Designing a minibinder for a ClpX-type ZB domain

A surface that mixes hydrophobic side chains, exposed backbone and charged groups poses an awkward chemical problem. A binder must cover the greasy parts while replacing the hydrogen bonds that polar atoms lose when water is displaced. The target here, a ClpX-type ZB domain-containing protein from unclassified Alphaproteobacteria, offered such a site, spread over helix, strands and loops. All structures and binding effects below are computational estimates that experiments would have to confirm.

Target sequence: MRRKLGVIAGLLRLQSRLRCSFCGKGADQVGRLVAGPSVYICDECIKTCVAVVEQHGGFPPARAAEQDRSTHA

Starting binder, a helical protein of 91 residues: SNELDELLAMIDENDKMIDDLLAEIEAAPDSDDEEAKAEKNVLENNKATLEAHRAEVEKMKAEGKSDPKAIKRIKQTLLTIKTDTKAIAAQ

The predicted pose of the binder on its target:
């Protein structure tokens, strides 16, 4: 049995971390959580972000590739 | 480069840790609790994130290009996944 007497307190802290950083929904309220640097974003918020990008002209090509040449040395 | 190989090693480490933890959760008598279901969901989504970052790193290697912002983002994401995997395992 992997659960311990302190499991409830640990789960409450973990559940507060395992939430969409955009809308606050927990892992049990959404289909997927995608991890980023110290954050998560859920599938519903991803759809919203995609819609915003599409309204602003869609995904620009190769932006990351332009920046990988370390032009700011 | 060494940094890209480091990221691949971190991805492999995380992937193994998650597989081991998923097997442990699935074998436990409380595997169907809502908390266990949420843990498994996060771990499985994080495996998919690992594979997406593996593809990003392999693409950088194949193209011979290092994107320092992407490397930093990927490394920090891998550290986030590792931290949360350990926290799940420690309960």
């Amino acid at each position: 049995m992997r659960r311990k007497l302190g499991v409830i307190a640990g789960l409450l802290r973990l559940q507060s971390r395992l939430r969409c950083s955009f809308c606050g929904k927990g892992a049990d309220q959404v289909g997927r959580l995608v991890a980023g640097p110290s954050v998560y974003i859920c599938d519903e918020c991803i759809k919203t972000c995609v819609a915003v990008v599409e309204q602003h002209g869609g995904f620009p090509p190769a932006r990351a590739a332009e920046q990988d040449r370390s032009t700011h040395a | 480069s060494n940094e890209l190989d480091e990221l691949l090693a971190m991805i492999d480490e995380n992937d193994k840790m998650i597989d081991d933890l998923l097997a442990e959760i699935e074998a436990a008598p409380d595997s169907d609790d809502e908390e266990a279901k949420a843990e498994k969901n996060v771990l499985e989504n994080n495996k998919a994130t690992l594979e997406a970052h593996r593809a990003e790193v392999e693409k950088m290697k194949a193209e011979g290009k290092s994107d320092p912002k992407a490397i930093k983002r990927i490394k920090q994401t891998l550290l986030t996944i590792k931290t949360d995997t350990k926290a799940i395992a420690a309960q």

At the outset, the binder's second helix lay against target L11, L18 and R32, and its third against target L14, R17, L18, Y40 and the stretch from A35 to S38. Each round made one or two swaps in the incumbent, the best design up to that point.

Round 1 combined K65->L, in a binder loop without lasting target contact, and Q76->Y, where the glutamine rested against target P37. The pair was predicted to be neutral and was dropped. L65 stayed clear of the target, and Y76 met the same proline, so the ring apparently added little.

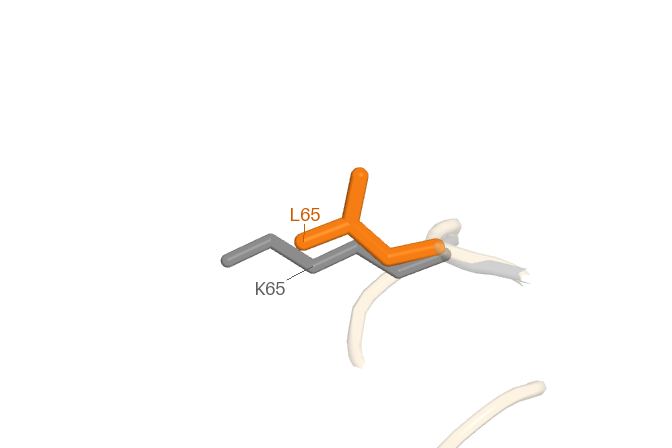
K65->L, with the old binder overlaid on the new pose and no target residue near enough to draw; close-ups show old side chains in gray, new ones in orange and target residues in blue. Only one of the repeated predictions is pictured each time, with dashes for its possible hydrogen bonds; the text goes by what most predictions agree on, which may be fewer bonds.

Round 2 paired K65->L with N41->E, replacing an asparagine that grazed target A27, V30 and G31. Predicted affinity fell, and the start remained the incumbent. The variant could not be placed reliably on the target. Since K65->L had been tolerated before, the new charge at 41 was the likelier cause.

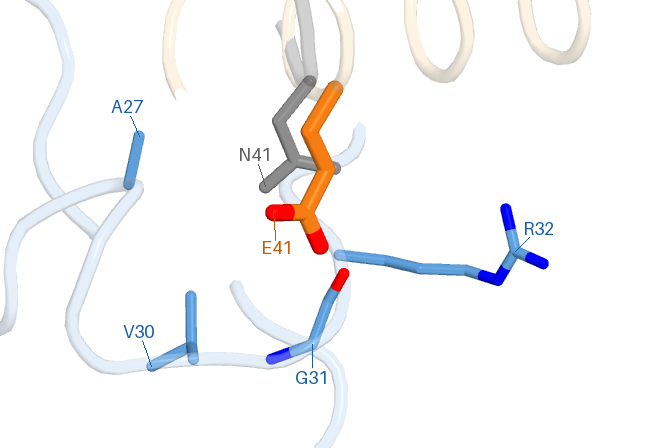
N41->E near target A27, V30, G31 and R32, with the variant overlaid on the earlier pose.

Round 3 tried V42->I, where the valine leaned on target L18, and S66->E, in a loop away from the interface. Predicted affinity hardly moved, and neither was kept. I42 reached target A27 as well as L18, but binder E35 and I88 lost target L11 and L14 respectively, perhaps offsetting the gain.

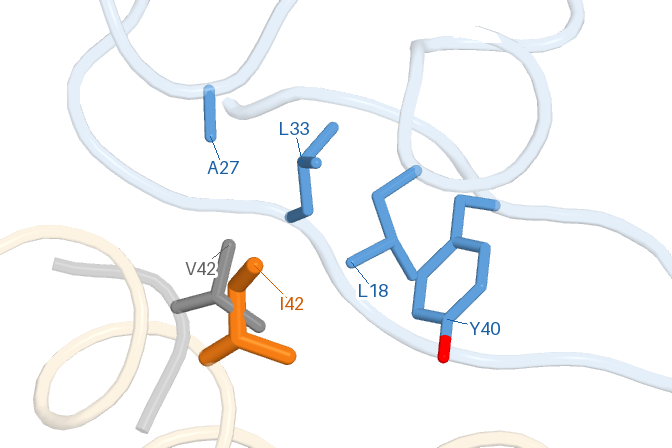
V42->I among target L18, A27, L33 and Y40.

Round 4 made the single swap N45->S. The asparagine had lain against target R32 and hydrogen bonded to it. Predicted affinity rose, and this variant became the incumbent. The serine only brushed target R32 and L33, but binder A38 now met target A27 and D28, and the backbone of binder Q91 bonded to target R2. A shorter side chain probably let the helix settle more comfortably, which was worth more than the lost bond.

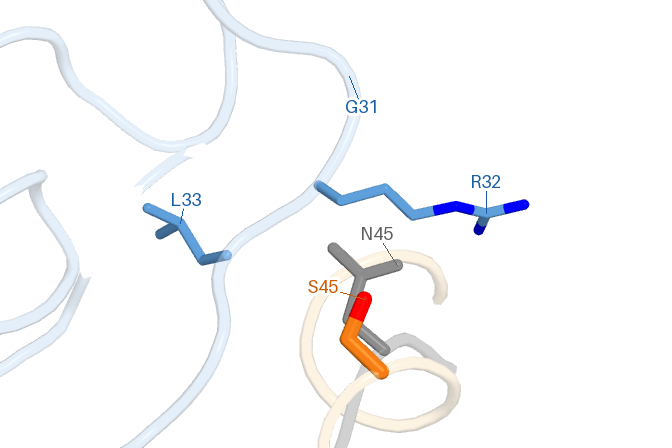
N45->S beside target G31, R32 and L33.

Round 5 brought I25->V, at a residue just within reach of target R2, and A38->G, where the methyl group pressed against target A27 and D28. Predicted affinity increased greatly, and both were carried forward. V25 had no lasting contact and G38 only a faint one, yet binder N41 now hydrogen bonded to the backbone of target A27 and V30. Binder E34 came near the like-charged target D28, and the bonds from binder T80 to target G36 and binder Q91 to target R2 were lost. Removing the methyl may have let the helix approach the loop, although the swaps were never separated.

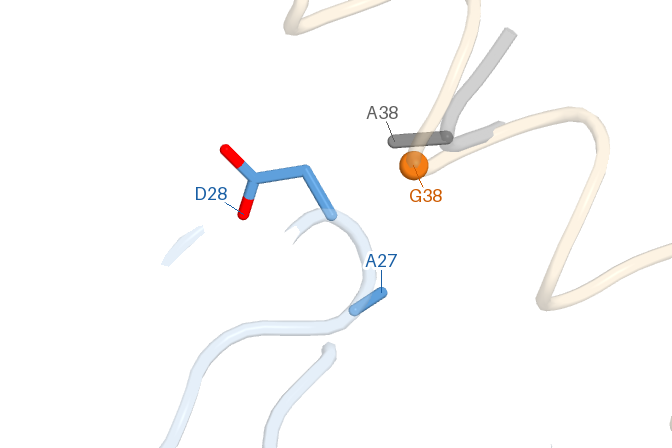
A38->G opposite target A27 and D28.

Round 6 tested E34->R, at the glutamate near target D28, with E39->T, at one forming a salt bridge to target R2. The variant scored level with the incumbent and was set aside. R34 only skimmed D28, and T39 lost touch with the target. Either relieving the repulsion balanced losing the bridge, or neither mattered much.

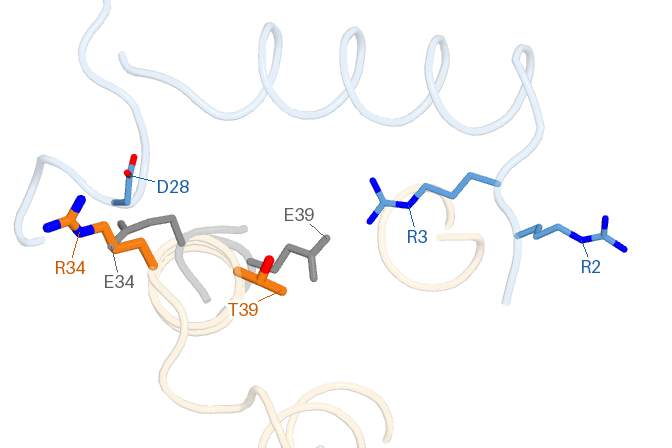
E34->R and E39->T with target R2, R3 and D28.

Round 7 introduced E35->K and T80->N. Binder E35 had paired with target R2 and touched L11, while binder T80 lay against target S38 and bonded to its backbone. The combination was predicted to be deleterious and was discarded. K35 made no lasting contact, whereas N80 bonded to target R17 and the G36 backbone and touched P37. Reversing a charge near an arginine or giving up the S38 bond could each explain the loss.

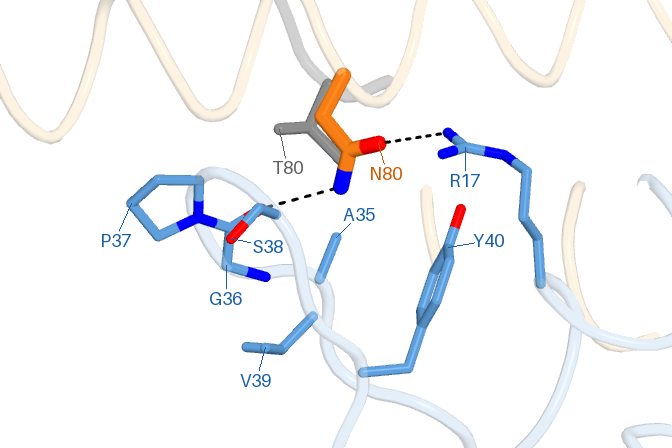
T80->N near target R17, G36, P37 and S38.

Round 8 combined S45->A with Q91->M. By now binder S45 sat against target L33 and hydrogen bonded to its backbone, and Q91 covered target L11 and L14. Predicted affinity fell sharply, so the incumbent stood. Both new residues kept those nonpolar contacts, but alanine could not make the bond. Binder T49 gained target A35, while binder T77 and I81 lost it and binder N46 lost its bond to target Y40. The missing hydroxyl was a plausible cause, though the methionine could not be excluded.

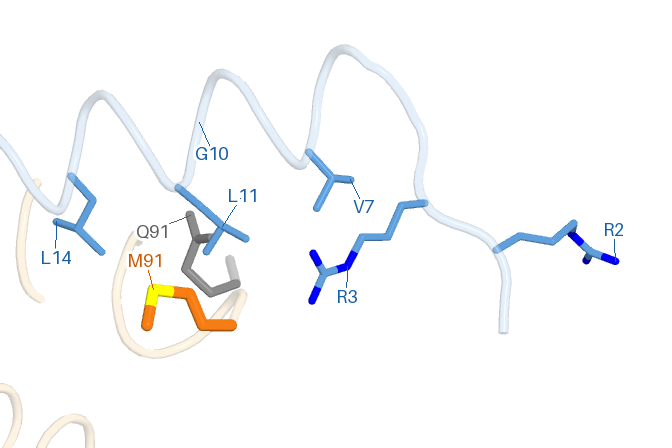
Q91->M near target V7, G10, L11 and L14.

Round 9 made N46->D alone, at the asparagine hydrogen bonded to target Y40. This variant scored far below the incumbent and was rejected. D46 had only glancing contact with target A35 and Y40, and binder D84 no longer lay against that tyrosine. Aspartate has nearly the same shape as asparagine but cannot donate a hydrogen bond, and its charge may have been costly so near D84.

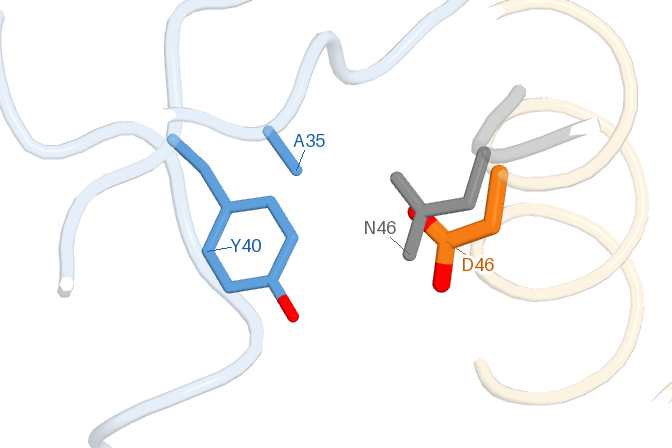
N46->D beside target A35 and Y40.

Round 10 joined N41->E to K65->R. The asparagine was now bonded to the backbone of target A27 and V30, and the lysine just brushed target A64. The pair was expected to reduce affinity severely and was not kept. No dependable binding arrangement emerged. As in round 2, suspicion fell on the glutamate, which cannot donate hydrogen bonds to backbone carbonyls and would bring negative charge toward target D28.

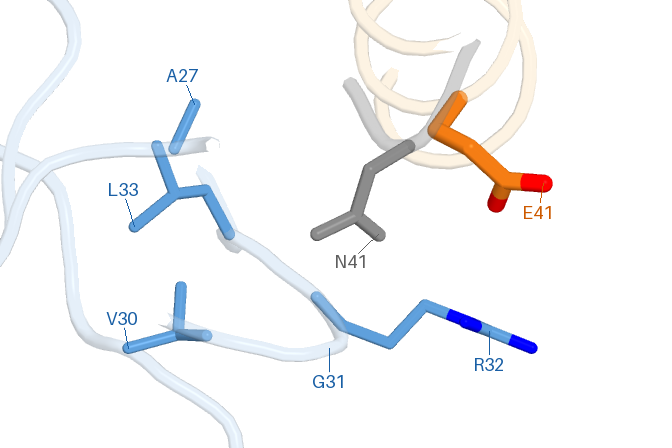
N41->E near target A27, V30, G31, R32 and L33.

Round 11 tested I81->T, where the isoleucine rested on target A35. Predicted affinity decreased steeply, leaving the incumbent in place. The model could not settle on a complex. Threonine is smaller and more polar, so it probably covered this hydrophobic spot poorly, and it may also have weakened the helix.

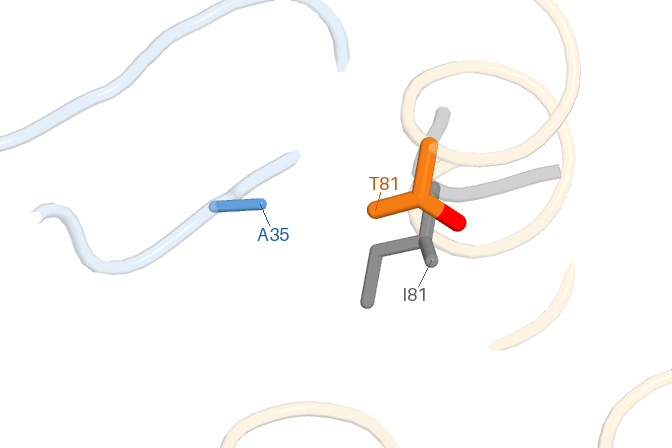
I81->T facing target A35.

Round 12 made K16->A in the first helix, where the lysine had no regular partner on the target. The swap was predicted to be neutral and was left out. The alanine had no partner either, as would be expected outside the interface.

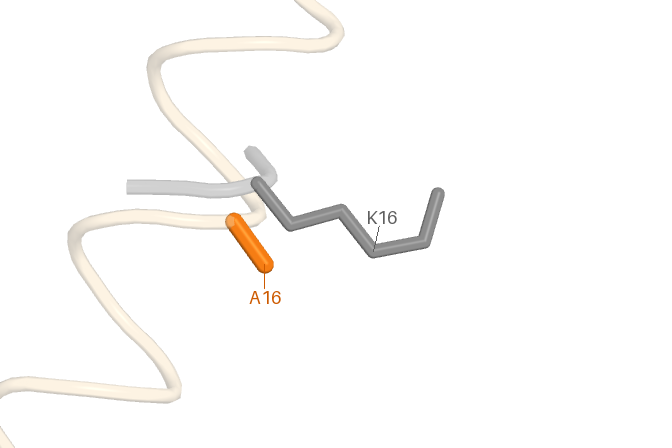
K16->A, with no target residue close enough to show.

Round 13 combined S45->W, at the serine bonded to the target L33 backbone, with D67->I, in a loop free of target contact. Predicted affinity fell a long way, and both were dropped. The variant had no trustworthy placement. Most likely the bulky indole could not fit where serine had nestled against the strand.

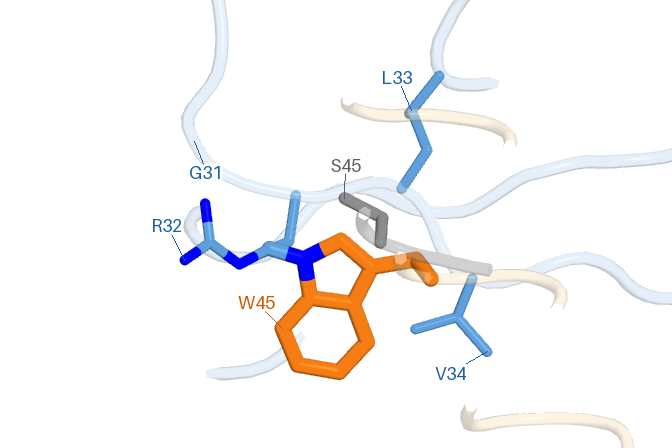
S45->W against target G31, R32, L33 and V34.

Round 14 brought D32->G, at a loop residue without lasting target contact, and R73->F, where the arginine only grazed target P37. The variant scored above the incumbent and replaced it. G32 remained out of contact, while F73 lay against P37. Binder E35 also gained target Q15, and binder T80 regained its bond to the target G36 backbone. Aromatic rings pair well with proline, which suggests a role for F73, but the glycine may have helped by relaxing its loop.

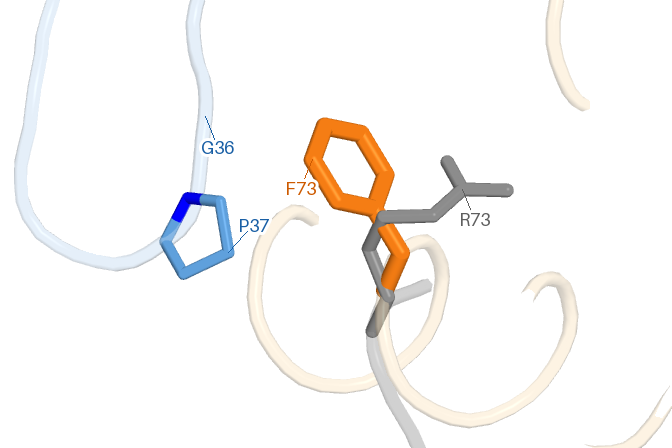
R73->F next to target G36 and P37.

Round 15 made D84->Q. The aspartate had formed a salt bridge with target R17, touched L18 and Y40, and hydrogen bonded to Y40. This swap was predicted to be strongly deleterious and was rejected. Glutamine kept the L18 and Y40 interactions but lost the bridge, and the binder shifted. Binder T80 gained contact with target Y40, while binder V42 and N46 lost their hold on it and binder E35 left target Q15. Both the missing charge and the extra length may have contributed.

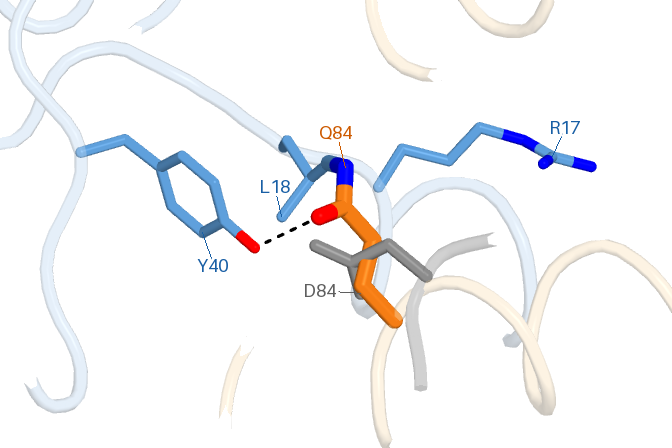
D84->Q among target R17, L18 and Y40.

Round 16 paired S45->R, again at the serine bonded to target L33, with T49->D, where the threonine lightly touched target V34 and A35. Predicted affinity decreased drastically, and the incumbent was retained. No reliable complex was obtained. A long cation in a tight space near target R32, or a carboxylate against nonpolar residues, could each have been responsible.

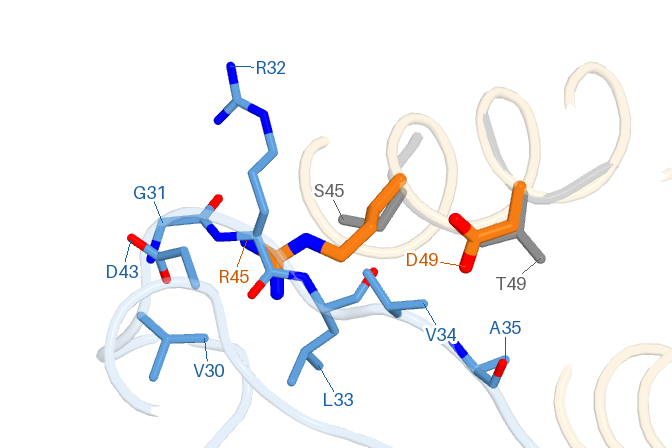
S45->R and T49->D near target R32, L33, V34 and A35, with the variant overlaid on the earlier pose.

Round 17 tried D67->E, away from the target, and Q76->N, at the glutamine touching target P37. Predicted affinity was essentially unchanged, and neither was adopted. E67 stayed out of contact and N76 still met the proline. Together with round 1, this suggested that position 76 accepted quite different side chains.

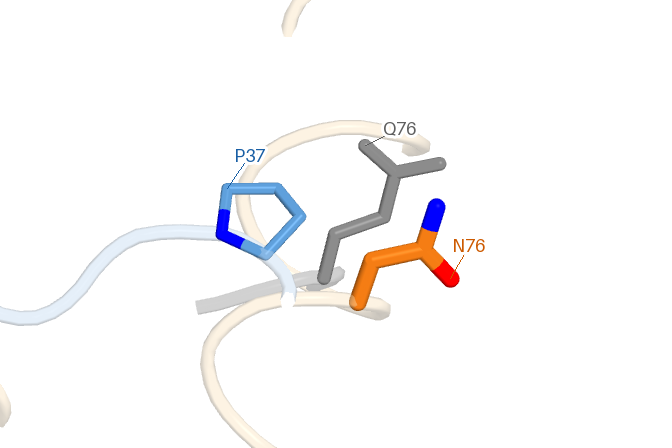
Q76->N beside target P37.

Round 18 made D84->E, at the aspartate engaging target R17, L18 and Y40. The variant scored far below the incumbent and was discarded. Glutamate kept the salt bridge and touched R17 and Y40, but lost the Y40 hydrogen bond and the L18 contact. Binder V42 also left target Y40, and binder E35 left target Q15. Charge alone was evidently insufficient, and both replacements at 84 were probably too long.

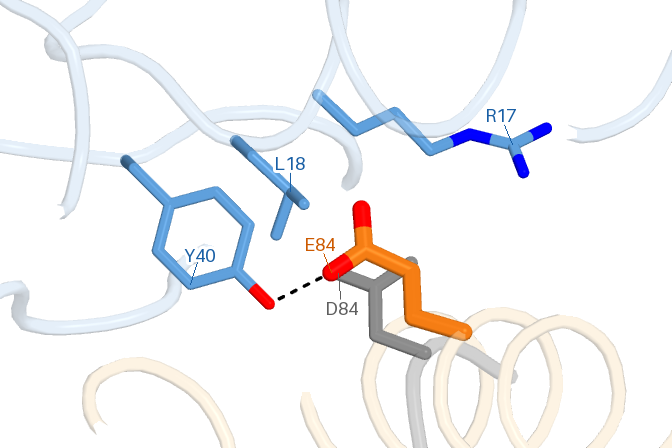
D84->E among target R17, L18 and Y40.

Round 19 combined E34->A, where the glutamate lay against the like-charged target D28, with D67->N, outside the interface. The pair was predicted to be neutral and was not kept. A34 still touched D28, N67 touched nothing, and binder E35 lost target Q15. As in round 6, removing the apparent charge clash brought no net benefit.

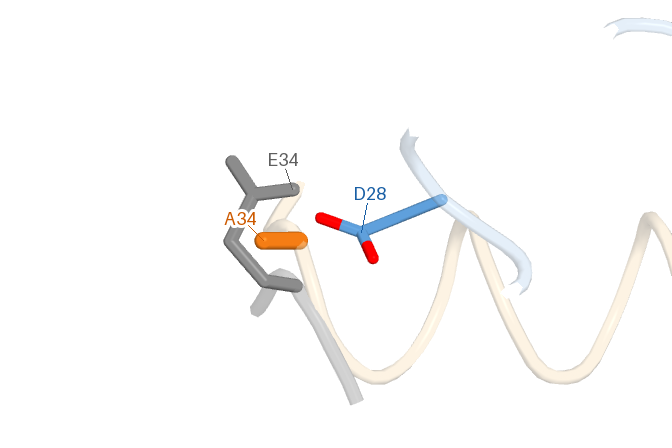
E34->A opposite target D28.

The best design overall was the incumbent from round 14, carrying I25->V, D32->G, A38->G, N45->S and R73->F. Its predicted affinity was far above that of the start, and its interface was modelled with confidence.

Final binder: SNELDELLAMIDENDKMIDDLLAEVEAAPDSGDEEAKGEKNVLESNKATLEAHRAEVEKMKAEGKSDPKAIKFIKQTLLTIKTDTKAIAAQ

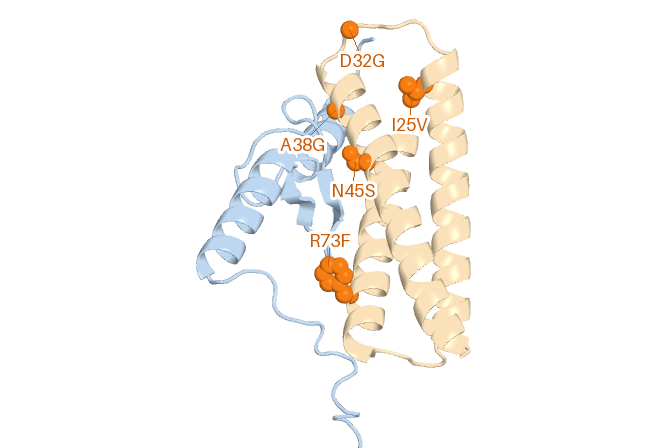
The final complex, with the target in pale blue, the binder in pale orange and side chains that differ from the start as orange spheres.

On the binder's second helix, the predictions favored small residues and neutral hydrogen-bonding groups. Serine at 45 fitted against the target L33 backbone, asparagine at 41 bonded to the backbone of target A27 and V30, and asparagine at 46 engaged target Y40. Glycine at 38, though gained in a pair of swaps, seemed to leave room for the target loop.

On the third helix, the predictions favored aspartate at 84 to serve target R17 and Y40 together, and hydrophobic isoleucine at 81 over target A35. With less certainty, they favored phenylalanine at 73 against target P37 and threonine at 80 along the backbone of target G36 and S38. Binder V42, A87, I88 and Q91 covered the target's helical leucines and neighboring L18.

The computed results argued against acids at binder positions 41 and 46, a bulky or hydroxyl-free residue at 45, threonine at 81 and any lengthening at 84, with the cases at 41 and 45 resting on paired swaps. Positions 16, 34 and 76 appeared tolerant. Overall, the predictions favored side chains sized for a close fit to this target's backbone and tyrosine over added bulk or charge at those tight spots.